The surface that the binder covered on the UPF0235 protein DYQ86_13920 comprised the N-terminal stretch, neighbouring strands, part of a central helix, and the C-terminal helix with its tail. The binder was a nanobody (VHH) of 114 residues. All structures and binding outcomes here were computational predictions, and none came from an assay.

Target sequence: MKSPEREPLPFLRQTAEGVTLAVRAQPGAKKTSVLGIYGEGASAQLKIAVQAPPIEGRANEALIAFLADAFSLPRRDVTLVAGETHRSKVFLLRGLTLPQAEQTVARQK

Starting nanobody: QVQLVETGGGLVQPGGSLRLSCTASGFTFSKYIMTWYRQAPGKQRELVAVIDNGNGYTNYTDSVRGRFTISRDNTKNMVYLQMNSLKPEDTAVYYCNVLFDRSWGQGTQVTVSS

Numbering runs sequentially along each chain and follows no antibody scheme. Every change was made in the binder, and each variant was compared with its parent, the best design up to that point. The starting nanobody could not be placed reliably on the target.

## Variant 1

I33L/N59D/R102Y reshaped an aliphatic side chain in CDR1, added an acid to CDR2 and removed a positive charge from CDR3. None of the old residues had known contacts. Against the target, this form was predicted to perform worse than the parent. Its position also remained uncertain.

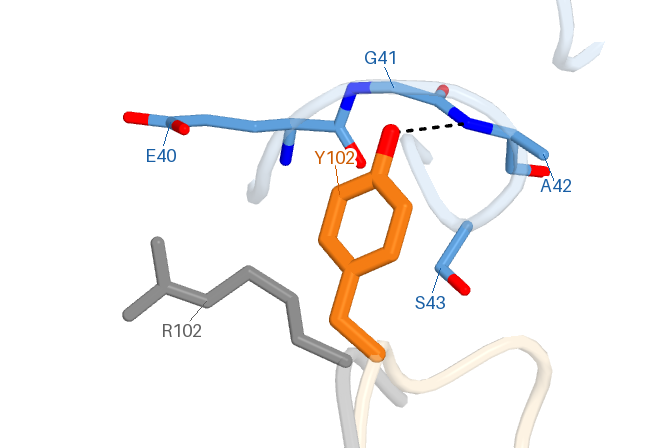
R102Y near target Glu40 to Ser43, with the designs superimposed, the old side chain gray, the new one orange and target residues blue. In every panel, a dashed line is a polar contact in that particular model; the description keeps to bonds found in a majority of the models.

## Variant 2

Y57F/N59G/F100R removed a hydroxyl and an amide from CDR2 and replaced a CDR3 ring with a charge, again at positions with no assigned partners. Predicted binding deteriorated. No dependable complex emerged to explain why.

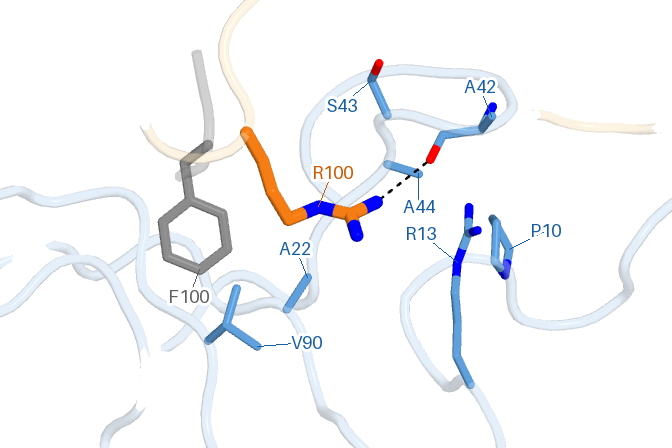
F100R near target Pro10, Arg13 and Ala42 to Ala44, with the designs superimposed.

## Variant 3

V50Y/Y57V/R102W swapped large and small side chains in CDR2 and put an indole in CDR3. According to the model, this decreased binding. The contacts were as uncertain afterwards as before.

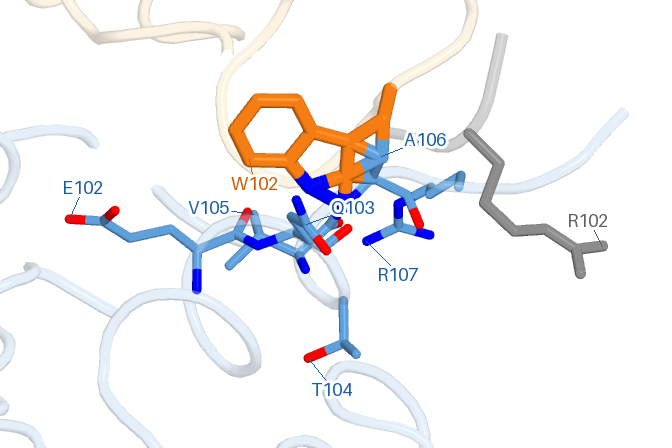
R102W beside target residues Glu102 to Arg107.

## Variant 4

D52A/N53D/Y57F moved a negative charge one place along CDR2 and stripped the hydroxyl from Tyr57, all without established partners. Compared with the parent, it produced looser predicted binding. The nanobody still found no settled orientation.

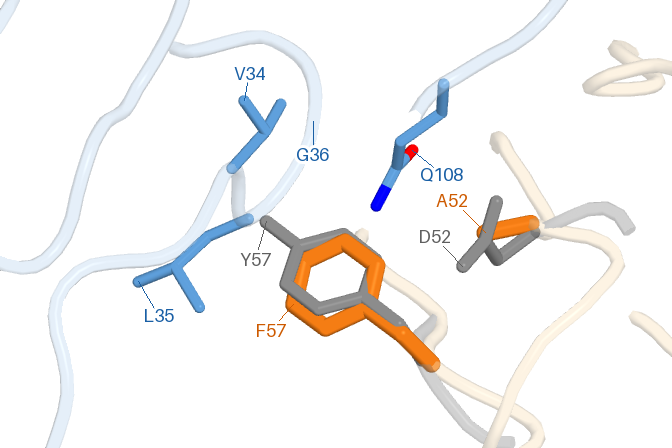
Y57F and D52A near target Val34 to Gly36 and Gln108, with the designs superimposed.

## Variant 5

F100A cut a CDR3 ring, whose contacts were unknown, back to a methyl group. The computed verdict was an impaired binder. Loss of hydrophobic surface was a plausible cause, though no trustworthy structure supported it.

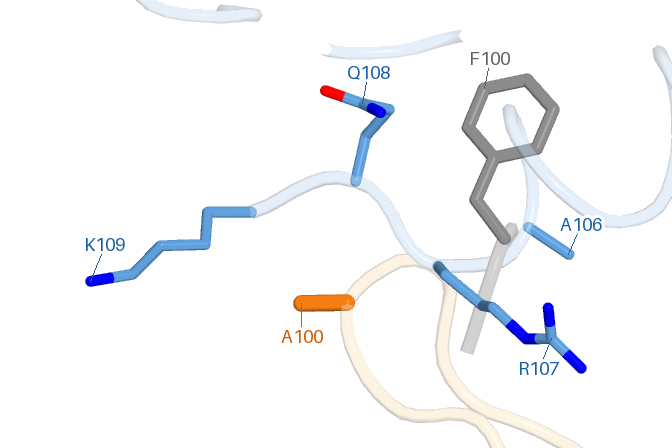
F100A near target Ala106 to Lys109, with the designs superimposed.

## Variant 6

I33P replaced a CDR1 isoleucine of undefined role with proline, which restricts the backbone and cannot donate a hydrogen bond. With it in the sequence, expected affinity was lower. The complex stayed too uncertain to show why.

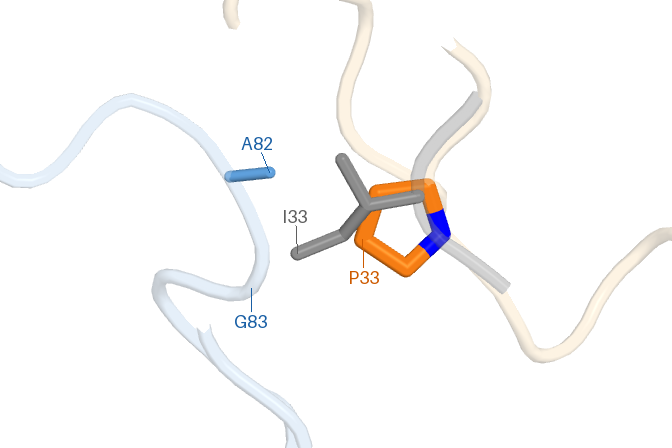
I33P near target Ala82 and Gly83, with the designs superimposed.

## Variant 7

N55D/Y57H/L99V added an acid and a smaller ring to CDR2 and shortened a CDR3 leucine, none with identified partners. This form performed worse than the parent in the prediction. It had no reliable placement either, so the starting sequence remained the parent.

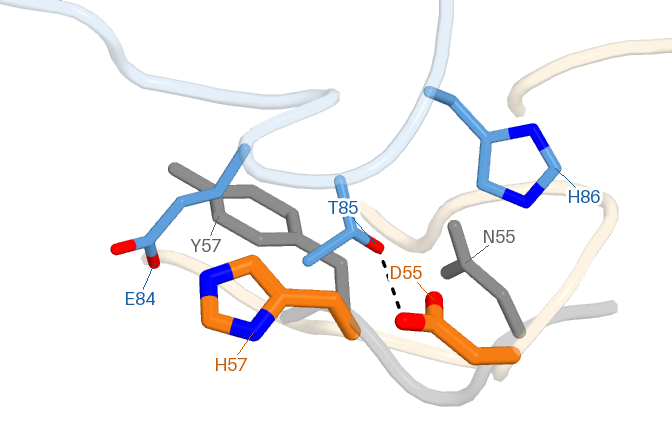
Y57H and N55D near target Glu84 to His86, with the designs superimposed.

## Variant 8

K31R/Y32P/N55S kept a positive charge in CDR1, put proline beside it and shortened a polar CDR2 residue. The old side chains had no defined contacts. Predicted binding improved greatly, and all three changes were carried forward.

The nanobody now took a well-defined position. Its Pro32 lay against the target strand at Val34, Leu35 and Gly36, Ser55 grazed target Ile37, and Arg31 made no lasting contact. A compact, rigid proline may have fitted that strand better than tyrosine, but its share of the gain was not isolated.

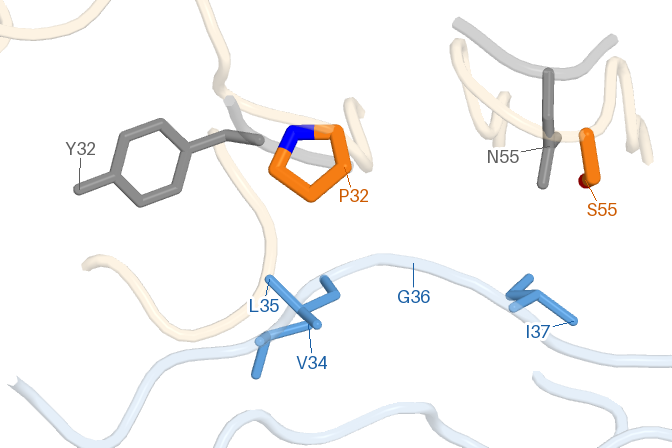
Y32P and N55S beside target Val34 to Ile37.

## Variant 9

L99G removed a CDR3 side chain that rested on target Leu9 and Val105. According to the model, this sharply decreased binding.

Gly99 only brushed target Ala106 and Arg107, and the binder shifted. Its Tyr37 lost a hydrogen bond to the backbone of target Glu102, while its Tyr57 gave up target Glu7 and Pro10 and met Ala44. The leucine probably anchored the binder by bridging the target's two ends.

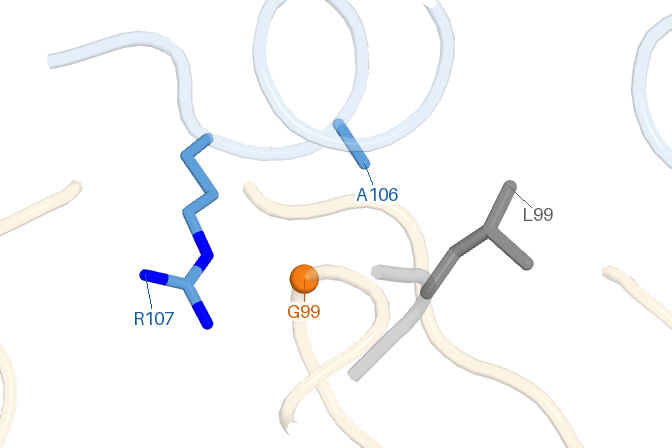
L99G near target Ala106 and Arg107, with the designs superimposed.

## Variant 10

I33E/Y57E/R102E placed an acid in each CDR. Ile33 had touched target Gly36, Tyr57 had bonded to the backbone of Glu7 and Pro8 and covered Pro10 and Ile37, and Arg102 had pressed against the like-charged target Arg107. Predicted binding was much looser.

The complex lost its defined arrangement. Any benefit from an acid near Arg107 was probably outweighed by charging two positions that faced nonpolar surface.

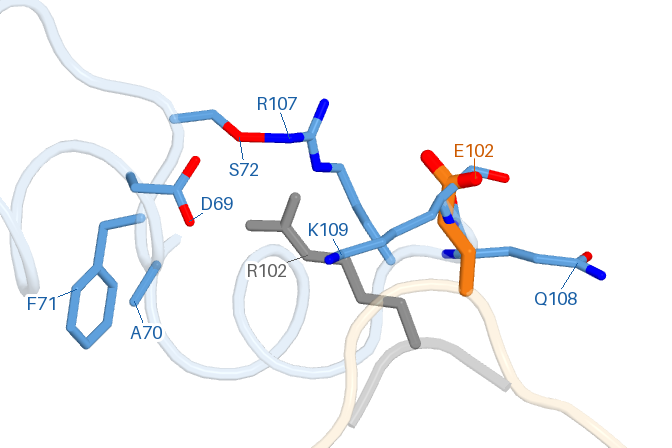
R102E near target Asp69 to Ser72 and Arg107 to Lys109, with the designs superimposed.

## Variant 11

Y57G removed only the CDR2 tyrosine side chain, which lay on target Pro10 and Ile37 and bonded to the backbone of Glu7 and Pro8. The model's verdict was a severely impaired binder. It could no longer be placed with confidence, suggesting that the ring was a major anchor, although glycine may also have loosened the loop.

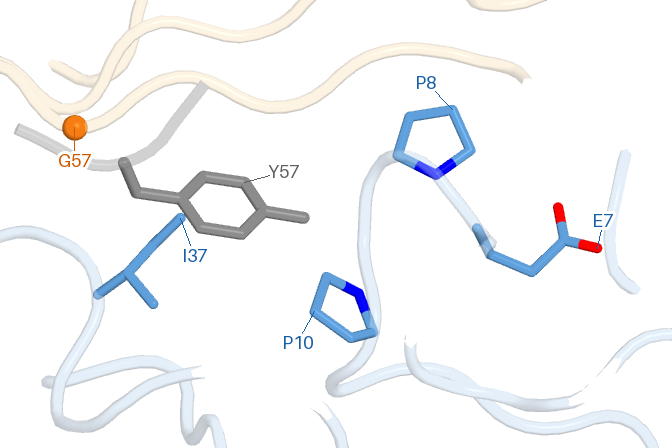
Y57G beside target Glu7, Pro8, Pro10 and Ile37.

## Variant 12

R102G deleted the CDR3 side chain that sat against target Arg107. Once it was in the sequence, predicted affinity was higher, and this variant became the parent.

Gly102 lightly touched the target from Ala106 to Lys109, and binder Phe100 gained contact with target Phe11. Relief of repulsion from the basic tail was a likely reason, perhaps with extra freedom for CDR3 to settle.

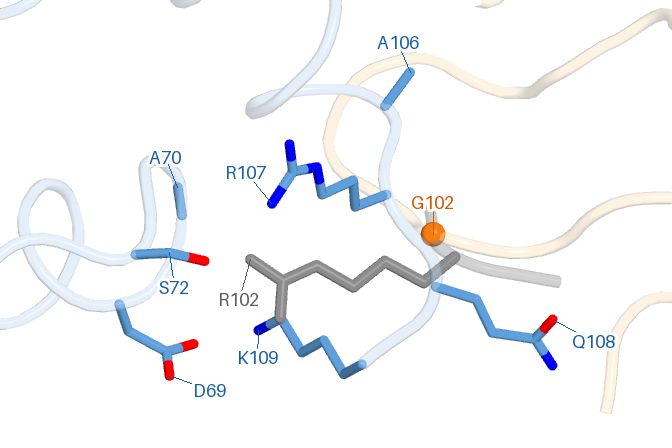
R102G beside target Asp69, Ala70, Ser72 and Ala106 to Lys109.

## Variant 13

N97W put a bulky indole at the base of CDR3, where asparagine rested on target Ala106. This form was predicted to perform far worse than the parent.

Trp97 met target Gln103 instead, and the binder moved. Its Asp62 reached target Arg6, but its Pro32 left Val34, its Tyr37 left Ala106, and its Gln44 lost a hydrogen bond to Gln103. The indole was probably too large for this spot against the helix.

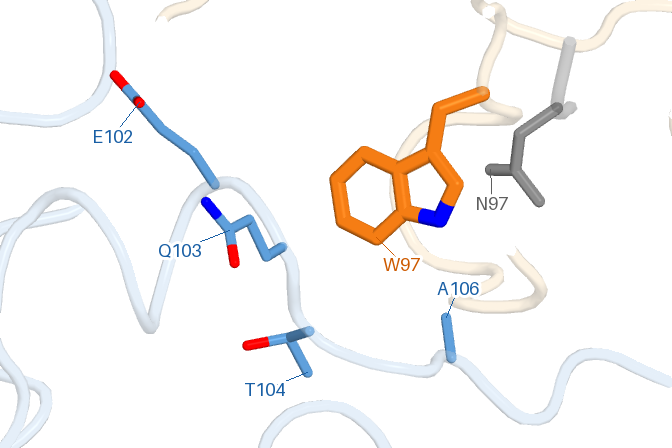
N97W beside target Glu102 to Thr104 and Ala106.

## Variant 14

I33H/N97V replaced the isoleucine on target Gly36 with a polar ring, and the asparagine on Ala106 with a branched hydrophobe. Modelled binding deteriorated greatly.

Both contacts survived, and His33 also reached target Ile37. Binder Leu99 gained Ala106 and Phe100 gained a backbone bond to Val105, but Phe100 lost Phe11 and Tyr57 lost its bond to Pro8. These mixed shifts did not readily explain so large a drop or show which change caused it.

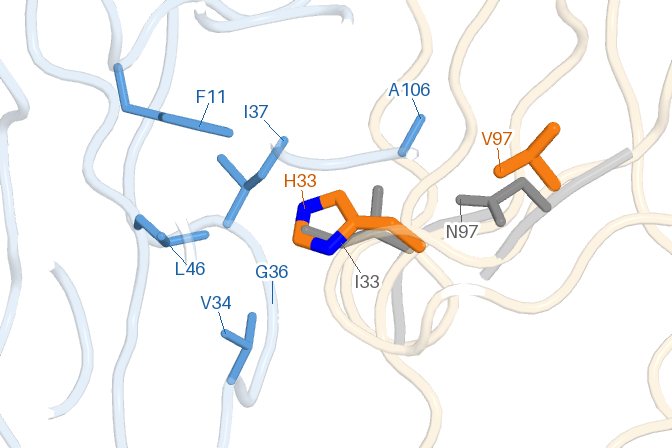
I33H and N97V among target Phe11, Val34, Gly36, Ile37, Leu46 and Ala106.

## Variant 15

I33E/Y57N/F100G altered the contact with target Gly36, the ring over Pro10 and Ile37, and the phenylalanine nestled among target Phe11, Val34, Leu46, Ala70, Phe71 and Val105. According to the model, binding decreased steeply. No credible placement remained, probably because so much nonpolar contact disappeared at once.

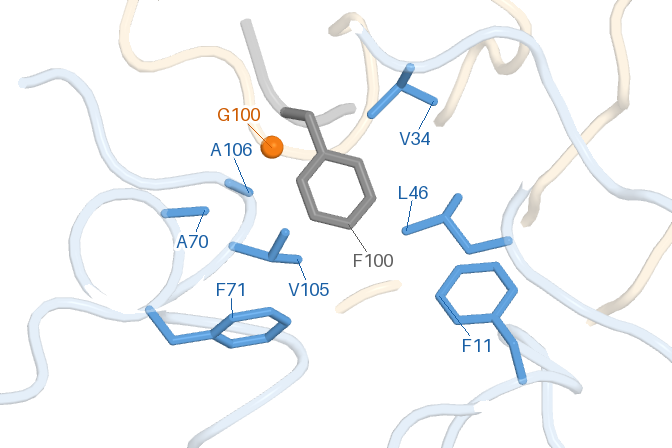
F100G among target Phe11, Val34, Leu46, Ala70, Phe71 and Val105, with the designs superimposed.

## Variant 16

P32Y/N97Q restored tyrosine where proline lay on target Val34 and Leu35, and lengthened the amide on Ala106. The pair produced far looser predicted binding. The orientation became uncertain again, consistent with limited room at these positions, though either change could have been responsible.

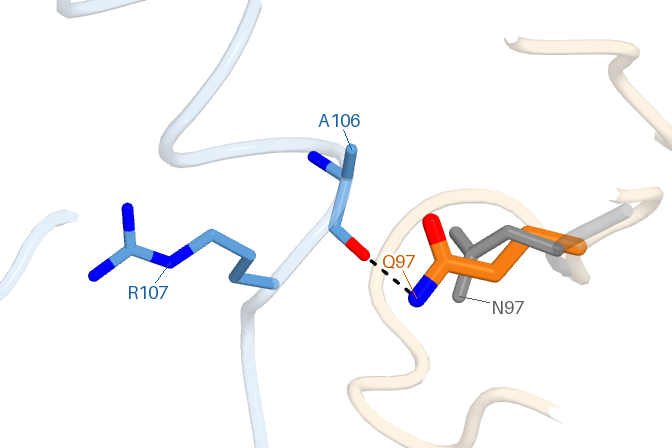
N97Q beside target Ala106 and Arg107.

## Variant 17

Y57W enlarged the ring that covered target Pro10 and Ile37 and bonded to the Pro8 backbone. The computed verdict was a roughly equivalent binder, and the parent was retained.

Trp57 kept the packing without the hydrogen bond. Binder Asp62 gained target Arg6 and Phe100 bonded to the Val105 backbone, while Phe100 lost Phe11 and Trp104 lost its bond to Ala106. Alongside Y57G, this suggested that aromatic coverage mattered more than the hydroxyl.

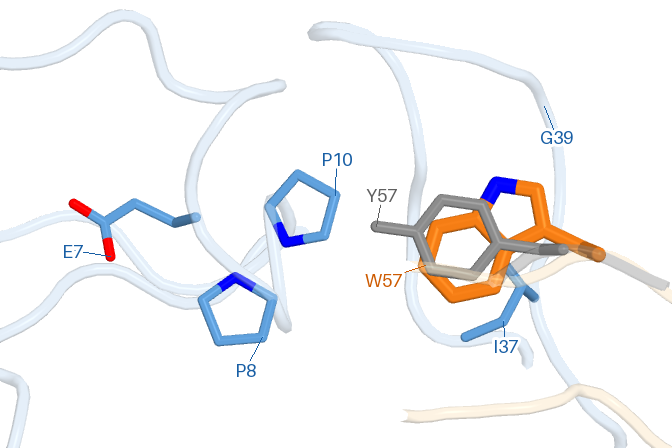
Y57W beside target Glu7, Pro8, Pro10, Ile37 and Gly39.

## Variant 18

G54S/V98A added a small polar side chain to CDR2 and trimmed one in CDR3. Neither old residue touched the target consistently. With both changes in place, expected affinity was higher, and the pair was carried forward.

Ser54 skimmed target Leu35 to Ile37, while Ala98 made no stable contact. Binder Phe100 gained a backbone-to-backbone hydrogen bond with target Val105, and Trp104 came to rest on Lys109. The benefit may have been indirect, through loop shape, and could not be assigned to either change.

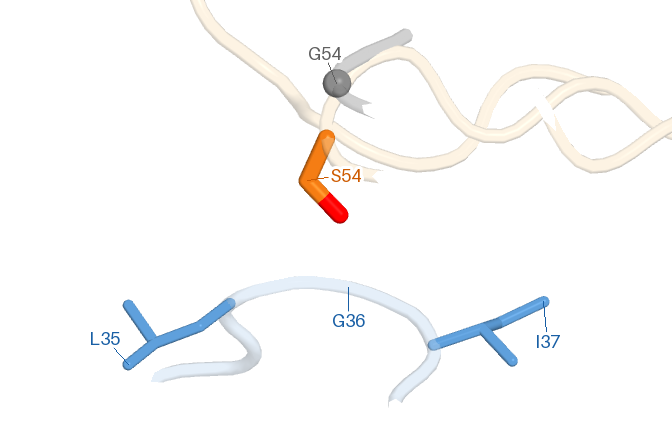
G54S beside target Leu35, Gly36 and Ile37.

## Variant 19

I33M/L99I/F100L exchanged three hydrophobic residues. Ile33 had touched target Gly36, Leu99 had spanned Leu9, Val105 and Ala106, and Phe100 had filled the nonpolar pocket. This form was predicted to perform worse than the parent.

Met33 reached further, adding target Phe11, Val34 and Ile37, but Ile99 kept only Leu9. Leu100 gained Phe66 while losing Phe11, Ala70 and the backbone bond to Val105. Binder Arg45, Leu47 and Asn97 also lost contacts with the C-terminal helix. Shape therefore seemed to matter as well as hydrophobicity.

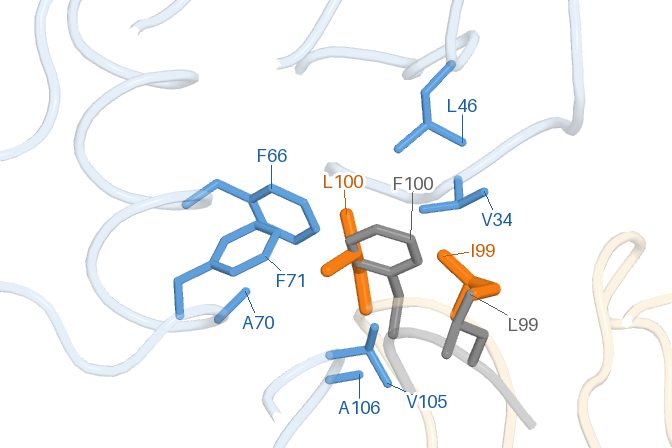
F100L and L99I among target Val34, Leu46, Phe66, Ala70, Phe71, Val105 and Ala106.

## The resulting design

The best design was variant 18, carrying K31R/Y32P/G54S/N55S/V98A/R102G. It was predicted to bind far better than the starting nanobody, with a confidently modelled interface.

Final nanobody: QVQLVETGGGLVQPGGSLRLSCTASGFTFSRPIMTWYRQAPGKQRELVAVIDNSSGYTNYTDSVRGRFTISRDNTKNMVYLQMNSLKPEDTAVYYCNALFDGSWGQGTQVTVSS

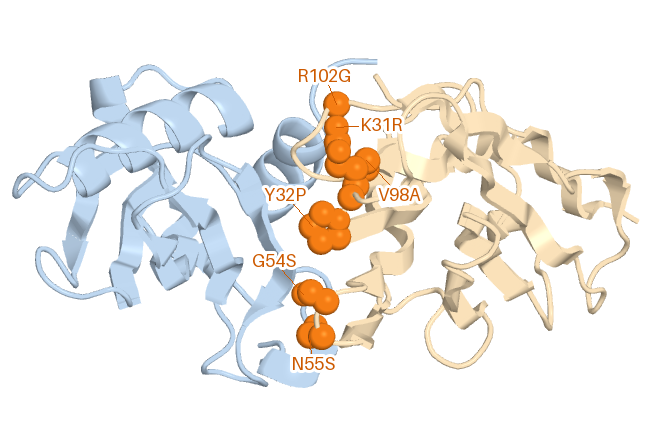
The whole final complex, with the target pale blue, the binder pale orange and side chains that differ from the start as orange spheres.

## What the target wanted

The predictions favored a large aromatic at binder position 57, over target Pro10 and Ile37, and leucine at 99, bridging Leu9 and Val105. They also favored Phe100 in the pocket around target Phe11 and Phe71, though that position was never changed alone in a well-placed complex. Compact residues suited the close approaches: Pro32 on the strand, Asn97 at target Ala106 and Gly102 beside the basic tail. Ile33 was retained, as no variant replacing it did better.

Untested positions completed the modelled interface. Binder Tyr37, Gln44, Arg45 and Trp104 hydrogen-bonded to the C-terminal helix, Asp52 and Asn59 bonded to target backbone, Leu47 and Val50 covered target Pro8 and Leu9, and Asp62 formed salt bridges with target Lys2 and Arg6.

The predictions argued against glycine at binder positions 57 or 99, bulk at 97 and arginine at 102 beside target Arg107. Less directly, they disfavored acids at 33 and 57, where the target presented mostly nonpolar surface.